Scientist: The binder covers a patch of strands, loops and flanking helices on a Streptomyces nucleotidyl transferase of the AbiEii/AbiGii toxin family.

The target sequence is: MDDLHRQLIRIGLDALAEDYGYALAGGYAVQAHRIVNRVSDDVDLFAPFGRASREMEQAAERITTAYEAAGYTVEQVHLTPTYTRLNVTDAALGAQSKVELVAEFLHHTPVDSDLGPVLHRDDVASGKTSALFTRAEVRDAIDVAG

The starting minibinder, of 91 residues, is: SRREFRRIAERFLEVVLAALRAGRRDLARERLRFLSAFDRYVADLGGEEPPGARDVMEALFRVAQELHESGDVSDEAIRRAEAVLEALRNA

A model of the two together, with the target as the first chain:
């Protein structure tokens, strides 16, 4: 994990873990559980659906403020009760990362790590949302039951 | 494309409503696990949001919220989702 993503994860979880219930998800959660060793270009932070969906705007504002205080430029690309996308730019290095906040249906308490809370292994393994992020994958997943 | 968005959005509303009409709240809940993925898909389109995208996301979110909080869905939430589906079909 490179230094940019490590810092974005730590700042994000420092901002959102205790007060909003967020935990590390997606590719870096997969790596943290040693399921596979892969690099990801995105930071994904998840919180339980009920809580996160009521507080999404406040959580987005909190993490934006935290990233700006750390010297990053933040662009809010999308905000609904269930999903926030931020583009976070380190202008000095010319580097950018997506940071996503997701209100997700979670079944297990997160586990601790040196970066902060991480989704439980079983919630990572059932994370269909992170595996189905193209329009074709969303369409196929929606159609399977029909 | 905007035509593809409309087809996916209509289908999402259709499968959720069909499950609710059949009394299959478990199935409706399972479909609504993709709500955040749908939001991401809309974000991935870039540029100006497709017409009706916000209404679709709000109607589906309300159904998901009611199922999560009470295990049932109000007639008002169903009527709203039906109205949004009808608006998409007529666009």
């Amino acid at each position: 994990m490179d230094d940019l993503h490590r810092q974005l994860i730590r700042i994000g979880l420092d901002a959102l873990a205790e007060d909003y219930g967020y935990a590390l998800a997606g590719g870096y959660a997969v790596q943290a559980h040693r399921i596979v060793n892969r690099v990801s270009d995105d930071v994904d932070l998840f919180a339980p659906f009920g809580r996160a969906s009521r507080e999404m705007e406040q959580a987005a504002e909190r993490i934006t403020t935290a990233y700006e205080a750390a010297g990053y430029t933040v662009e809010q690309v999308h905000l609904t009760p269930t999903y926030t996308r931020l583009n976070v730019t380190d202008a000095a290095l010319g580097a950018q990362s997506k940071v996503e906040l997701v209100a997700e249906f979670l079944h297990h308490t997160p586990v601790d790590s040196d970066l902060g809370p991480v989704l439980h292994r079983d919630d990572v393994a059932s994370g269909k949302t992170s595996a189905l992020f193209t329009r074709a994958e969303v369409r196929d997943a929606i159609d399977v039951a029909g | 494309s905007r035509r593809e968005f409309r087809r996916i959005a209509e289908r999402f509303l259709e499968v959720v409503l069909a499950a609710l009409r059949a009394g299959r709240r478990d199935l409706a809940r399972e479909r609504l696990r993709f709500l955040s993925a749908f939001d991401r898909y809309v974000a991935d389109l870039g540029g100006e949001e497709p017409p009706g995208a916000r209404d679709v996301m709000e109607a589906l979110f309300r159904v998901a919220q009611e199922l999560h909080e009470s295990g049932d869905v109000s007639d008002e939430a169903i009527r709203r989702a039906e109205a949004v589906l009808e608006a998409l079909r007529n666009a």

How do they meet?

Colleague: Binder helix 1 lies against target Arg139 and Ile142, helix 2 crosses the strands bearing His78, Tyr83 and Arg85, and helix 3 covers Phe49. All structures and binding effects here are computed, not measured.

Scientist: Binder Asp39 hydrogen-bonds to target Thr80 and Thr82 and rests against Thr80 and Tyr83. Does D39N strengthen or weaken the complex?

Colleague: It is predicted to weaken it. Asn39 keeps Thr82 and Tyr83 but loses Thr80, and binder Val42 leaves target His78. In this pose, the amide seems to fit less well.

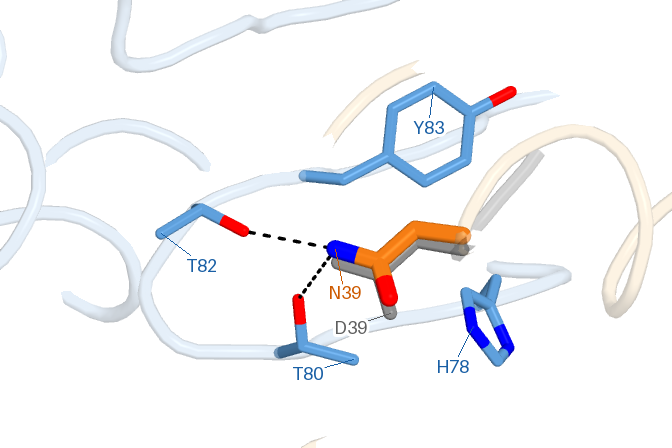
D39N near target Thr80, Thr82 and Tyr83, with the old side chain gray, the new one orange and target residues blue. Dashes in these pictures mark polar contacts in a single prediction; the description keeps to bonds found in a majority of the models.

Scientist: Binder Glu4 forms a salt bridge with target Arg139, while Ser36 grazes target Thr82, Tyr83, Val102 and Glu104. Is E4R with S36K worth synthesizing?

Colleague: No, it is predicted to bind far worse. No reliable pose emerges, so contacts cannot explain the loss or assign it to either edit.

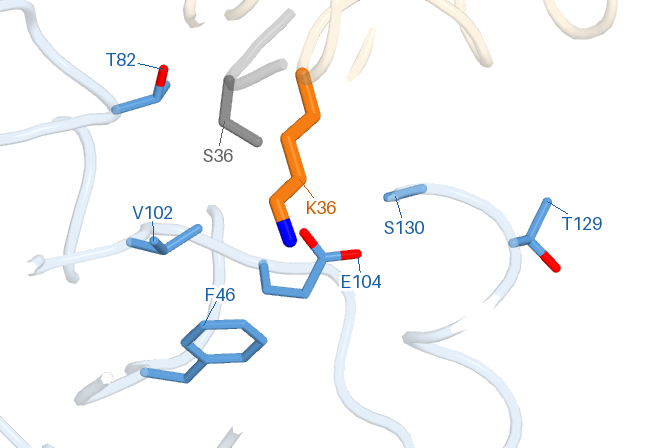
S36K near target Thr82, Val102 and Glu104.

Scientist: On helix 2, Arg33 brushes target Glu104, Phe105 and Ser126, and Phe38 brushes target Val138. Does R33L with F38R make a better binder?

Colleague: No, a far poorer one in the prediction, with its placement uncertain. Charging a hydrophobic position could disturb the binder's fold, but the edits are not separated.

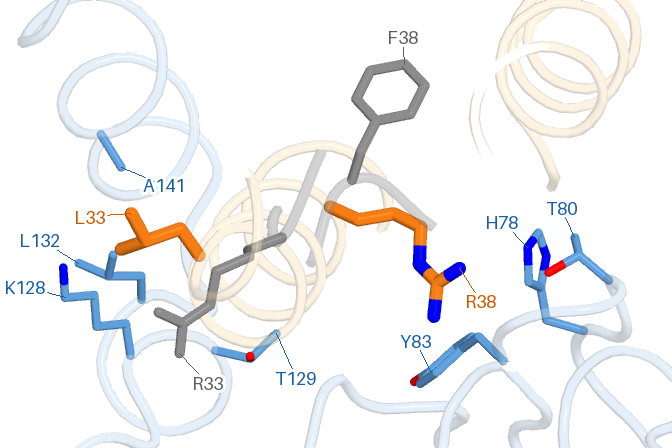
R33L and F38R, laid onto the earlier design's pose, near target Tyr83, Lys128 and Leu132.

Scientist: Binder Arg11 touches target Ile142 and pairs with Asp143, and binder Ala43 sits against target His78. What does R11L with A43S do to the complex?

Colleague: It weakens the modelled complex. Leu11 keeps Ile142 and Ser43 keeps His78, but the salt bridge disappears and helix 1 loses target Arg139. That loosening may matter, though either edit could contribute.

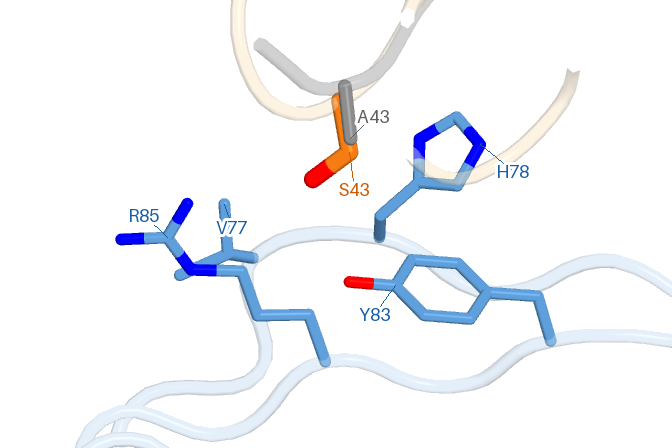
A43S near target His78, Tyr83 and Arg85.

Scientist: Binder Arg33 only skims the target around Glu104, as Gln65 on helix 3 does at target Phe49. Is R33M with Q65I worth making?

Colleague: Probably not; predicted binding looks unchanged. Ile65 settles against Phe49, while Met33 stays at the margin. The added hydrophobic contact brings the pair no evident net gain, so the starting design remains the current lead.

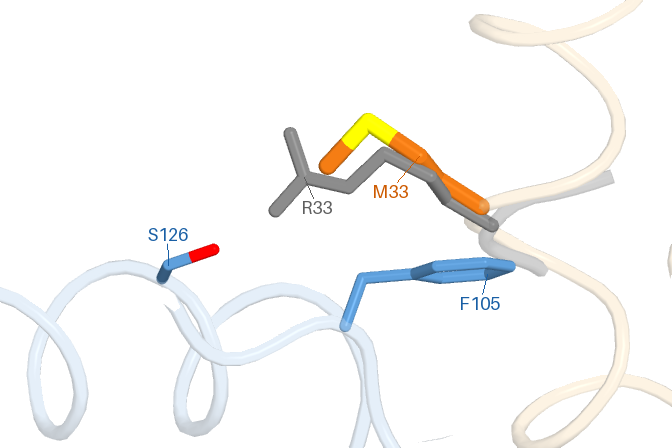
R33M near target Phe105 and Ser126.

Scientist: Arg31, on binder helix 2, leans on target Ala145. Does R31L beat the current lead?

Colleague: No, it is predicted to be a poorer binder. Leu31 finds no lasting partner, and binder Met57 loses target His78. Leucine may lack the reach needed here.

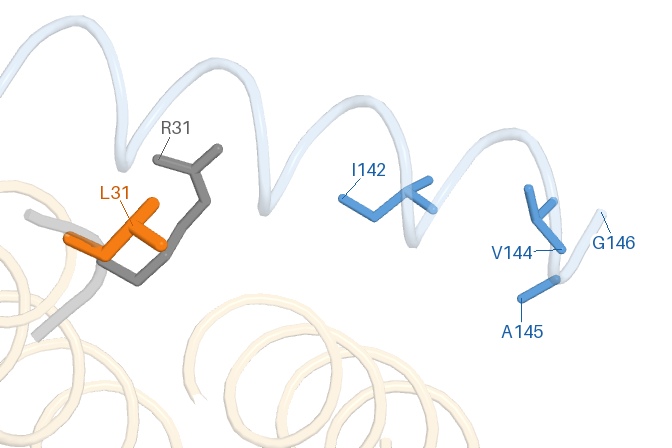
R31L near target Ile142 and Ala145.

Scientist: Binder Arg40 lies against target Tyr83 and pairs with Glu100, despite the target's positive Arg85 nearby. Does R40D strengthen or weaken the complex?

Colleague: It weakens it greatly in the prediction, leaving no dependable pose. Aspartate might suit Arg85, but it probably repels Glu100 and is too short to cover Tyr83.

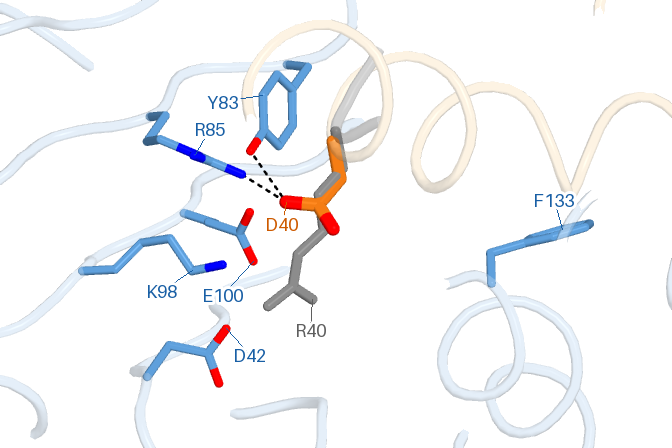
R40D near target Tyr83, Arg85 and Glu100.

Scientist: Binder Arg7 touches the like-charged target Arg139, and Asp39 bonds to target Thr80 and Thr82. Is R7K with D39K worth synthesizing?

Colleague: No, expected binding is far worse, and the pose is unresolved. R7K preserves charge, so I suspect the long lysine at 39 fits poorly beside the threonines, but neither edit is isolated.

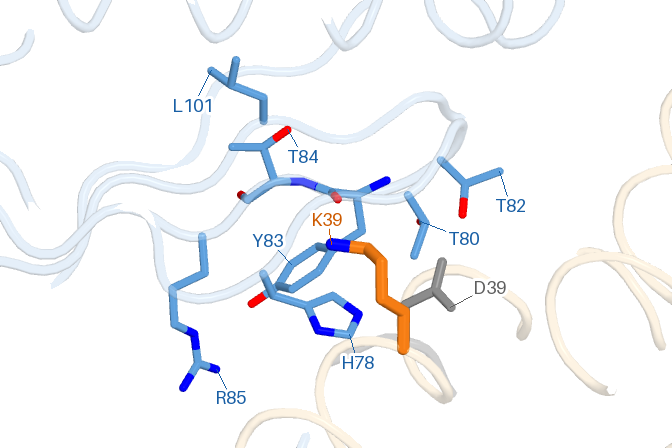
D39K, laid onto the earlier design's pose, near target Thr80, Thr82 and Tyr83.

Scientist: Asp44, on binder helix 2, forms a salt bridge with target Arg85. Is the D44R variant a better binder?

Colleague: No, it is predicted to be far poorer and cannot be placed reliably. Reversing the charge likely turns attraction to Arg85 into repulsion.

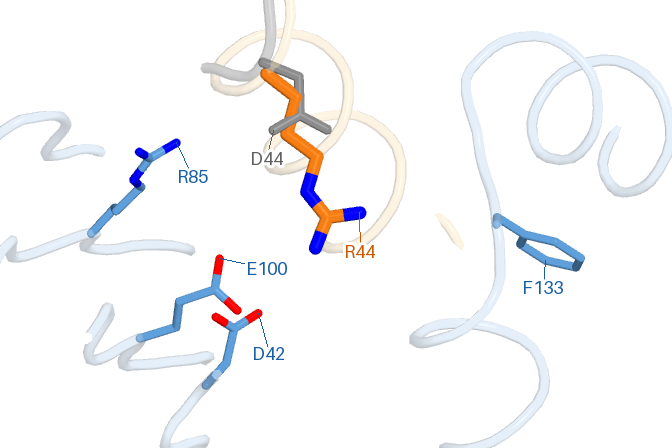
D44R near target Arg85 and Glu100.

Scientist: Phe12, on binder helix 1, presses against target Ile142. Does F12M tighten or loosen the complex?

Colleague: It loosens the computed complex. Met12 holds no consistent contact, and the binder shifts, gaining target Phe133, Thr134 and Val138 but losing Arg139. The rigid ring probably seats this helix better than a flexible chain.

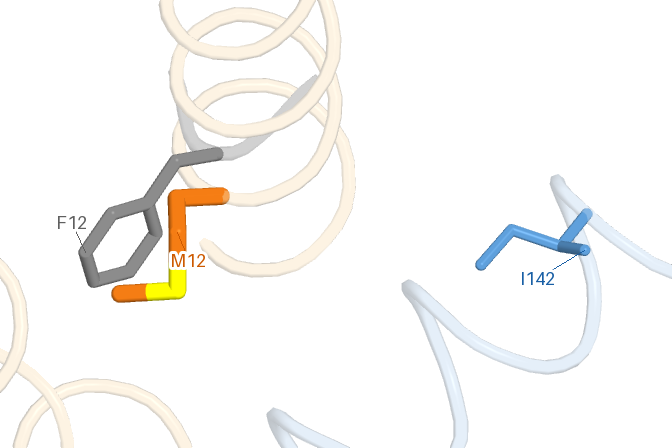
F12M near target Ile142.

Scientist: Binder Asp39 bonds to the two target threonines, and Ala43 touches target His78. Is combining D39N and A43S worthwhile?

Colleague: No, it is predicted to bind worse. Ser43 adds contact with target Tyr83 and a hydrogen bond to Arg85, but Asn39 again loses Thr80. The new bond apparently does not compensate.

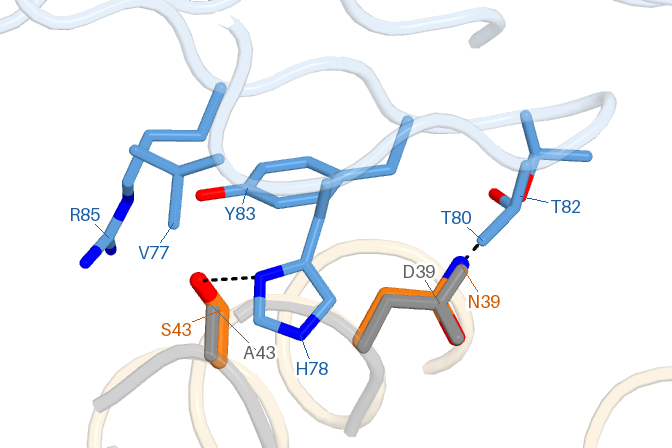
D39N and A43S near target His78, Thr80, Tyr83 and Arg85.

Scientist: On helix 2, Leu32 just reaches target Phe105, and Ser36 sits loosely by target Val102 and Glu104. Does L32V with S36N make a better binder?

Colleague: Yes, it is predicted to be better. Val32 nestles against Phe105, while Asn36 contacts Val102 and hydrogen-bonds to Glu104. The pose shifts: helix 1 leaves target Arg139, and binder Glu4, Ile8 and Arg11 gain target Ile142, Val138 and Glu137, respectively. A closer fit of helix 2 may be responsible, with credit going to the pair. Both edits carry forward in the current lead.

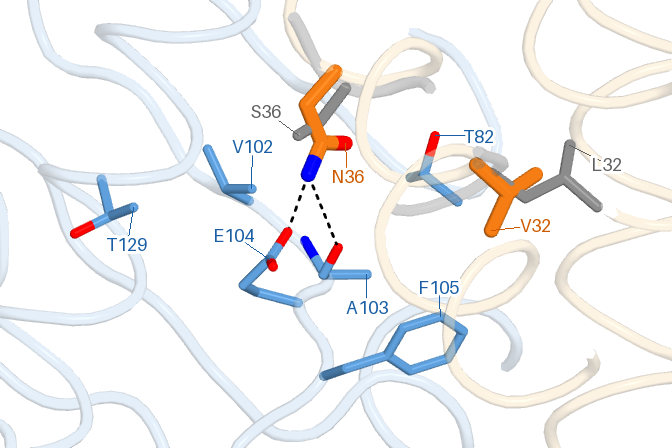
L32V and S36N near target Val102, Glu104 and Phe105.

Scientist: Phe61, on binder helix 3, sits among target Phe49, Ser53, Pro81 and Thr82. Does F61E strengthen or weaken this complex?

Colleague: The prediction is that it weakens it. Glu61 retains only Pro81, and helix 2 trades some contacts for others. A carboxylate is probably a poor substitute for a ring against this largely nonpolar patch.

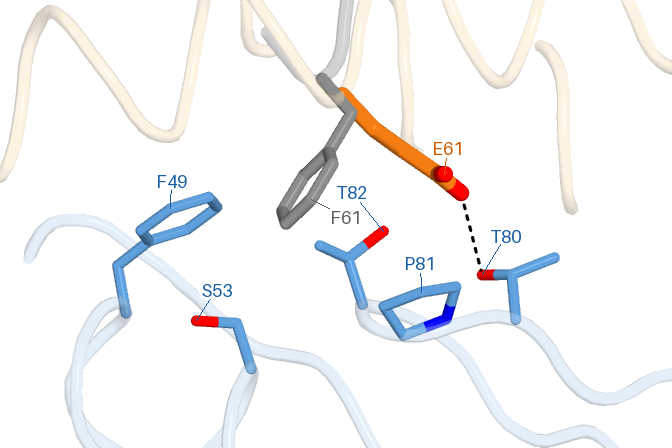
F61E near target Phe49, Ser53, Pro81 and Thr82.

Scientist: Binder Glu4 now rests on target Ile142, without its original salt bridge. Is E4R alone worth synthesizing?

Colleague: Yes, likely so, as predicted binding improves. Arg4 touches the same Ile142, so the contacts do not explain the gain. E4R joins the current lead. This casts suspicion on S36K in the earlier pair, although the background differs.

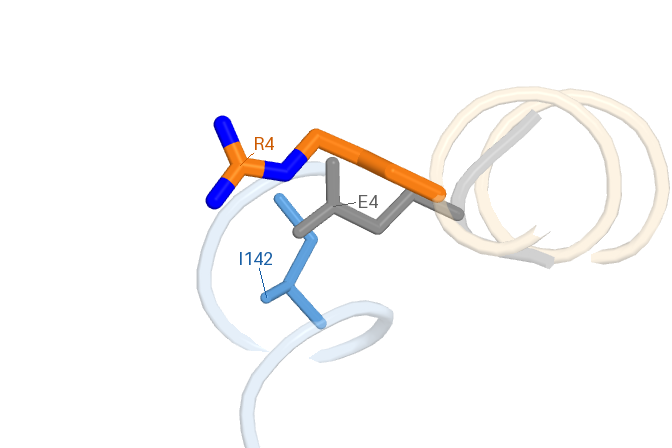
E4R near target Ile142.

Scientist: Binder Ala43 is now tucked against target His78, Tyr83 and Arg85. Is the A43Q variant better than the current lead?

Colleague: No, it is modelled as a far poorer binder. Gln43 hydrogen-bonds to His78 but loses the other two. The binder shifts, with helix 1 returning to target Arg139 and giving up its Glu137 salt bridge. Glutamine seems too bulky for this spot.

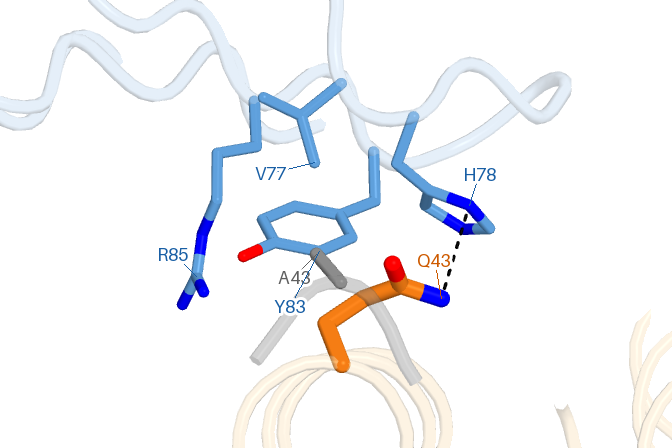
A43Q near target His78, Tyr83 and Arg85.

Scientist: Binder Asp39 still bonds to target Thr80 and Thr82 and touches Tyr83. On the current lead, does D39N strengthen or weaken the complex?

Colleague: Here it is predicted to strengthen it, and the edit is kept. Asn39 hydrogen-bonds to target His78 as well as both threonines, and lies against His78 and Tyr83. The shifted pose plausibly lets the amide, both a donor and an acceptor, reach partners it misses in the starting design.

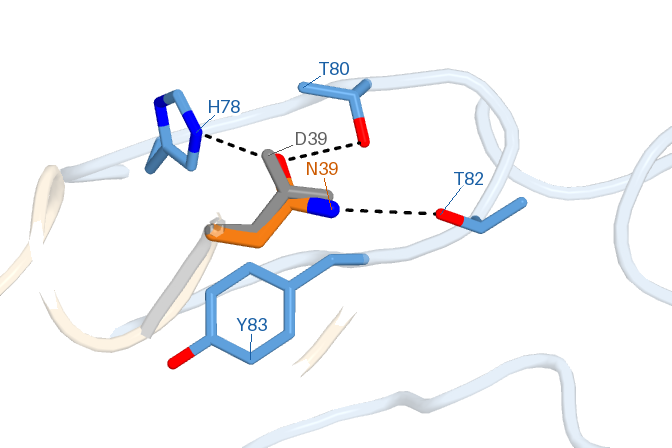
D39N near target His78, Thr80, Thr82 and Tyr83.

Scientist: Which design is best overall?

Colleague: The one carrying E4R, L32V, S36N and D39N. It is predicted to bind far better than the start, with a confidently modelled interface.

Its sequence is: SRRRFRRIAERFLEVVLAALRAGRRDLARERVRFLNAFNRYVADLGGEEPPGARDVMEALFRVAQELHESGDVSDEAIRRAEAVLEALRNA

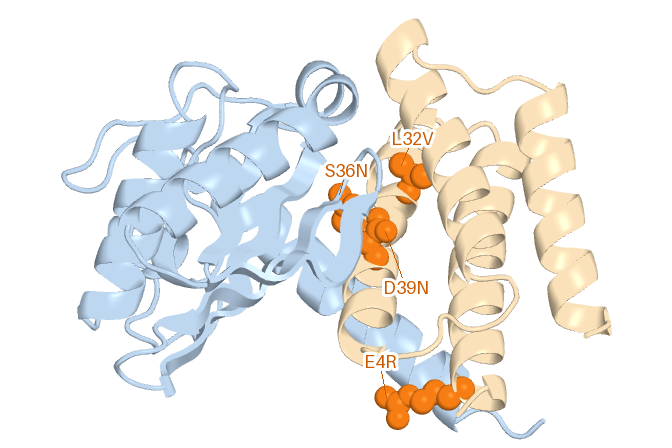
The final complex, with the target pale blue, the binder pale orange and side chains that differ from the start as orange spheres.

Scientist: What does this target want from a binder?

Colleague: The predictions favor a closely fitted helix 2. Val32 and Asn36 together meet the target around Val102 and Phe105, and in that setting Asn39 suits target His78, Thr80 and Thr82. Binder position 40 favors a long positive side chain for target Tyr83 and Glu100, position 44 an acid for target Arg85 and Lys98, and position 43 a small alanine.

Around that center, they favor aromatic rings at binder position 61, against target Phe49 and Pro81, and at 12, against target Thr134 and Val138, plus arginines at 4 and 31. They disfavor reversing the charges at 40 or 44, adding bulk at 43, putting an acid at 61 and, less certainly, lysine at 36 or 39. The choice between acid and amide at 39 appears to depend on how the rest of the binder sits.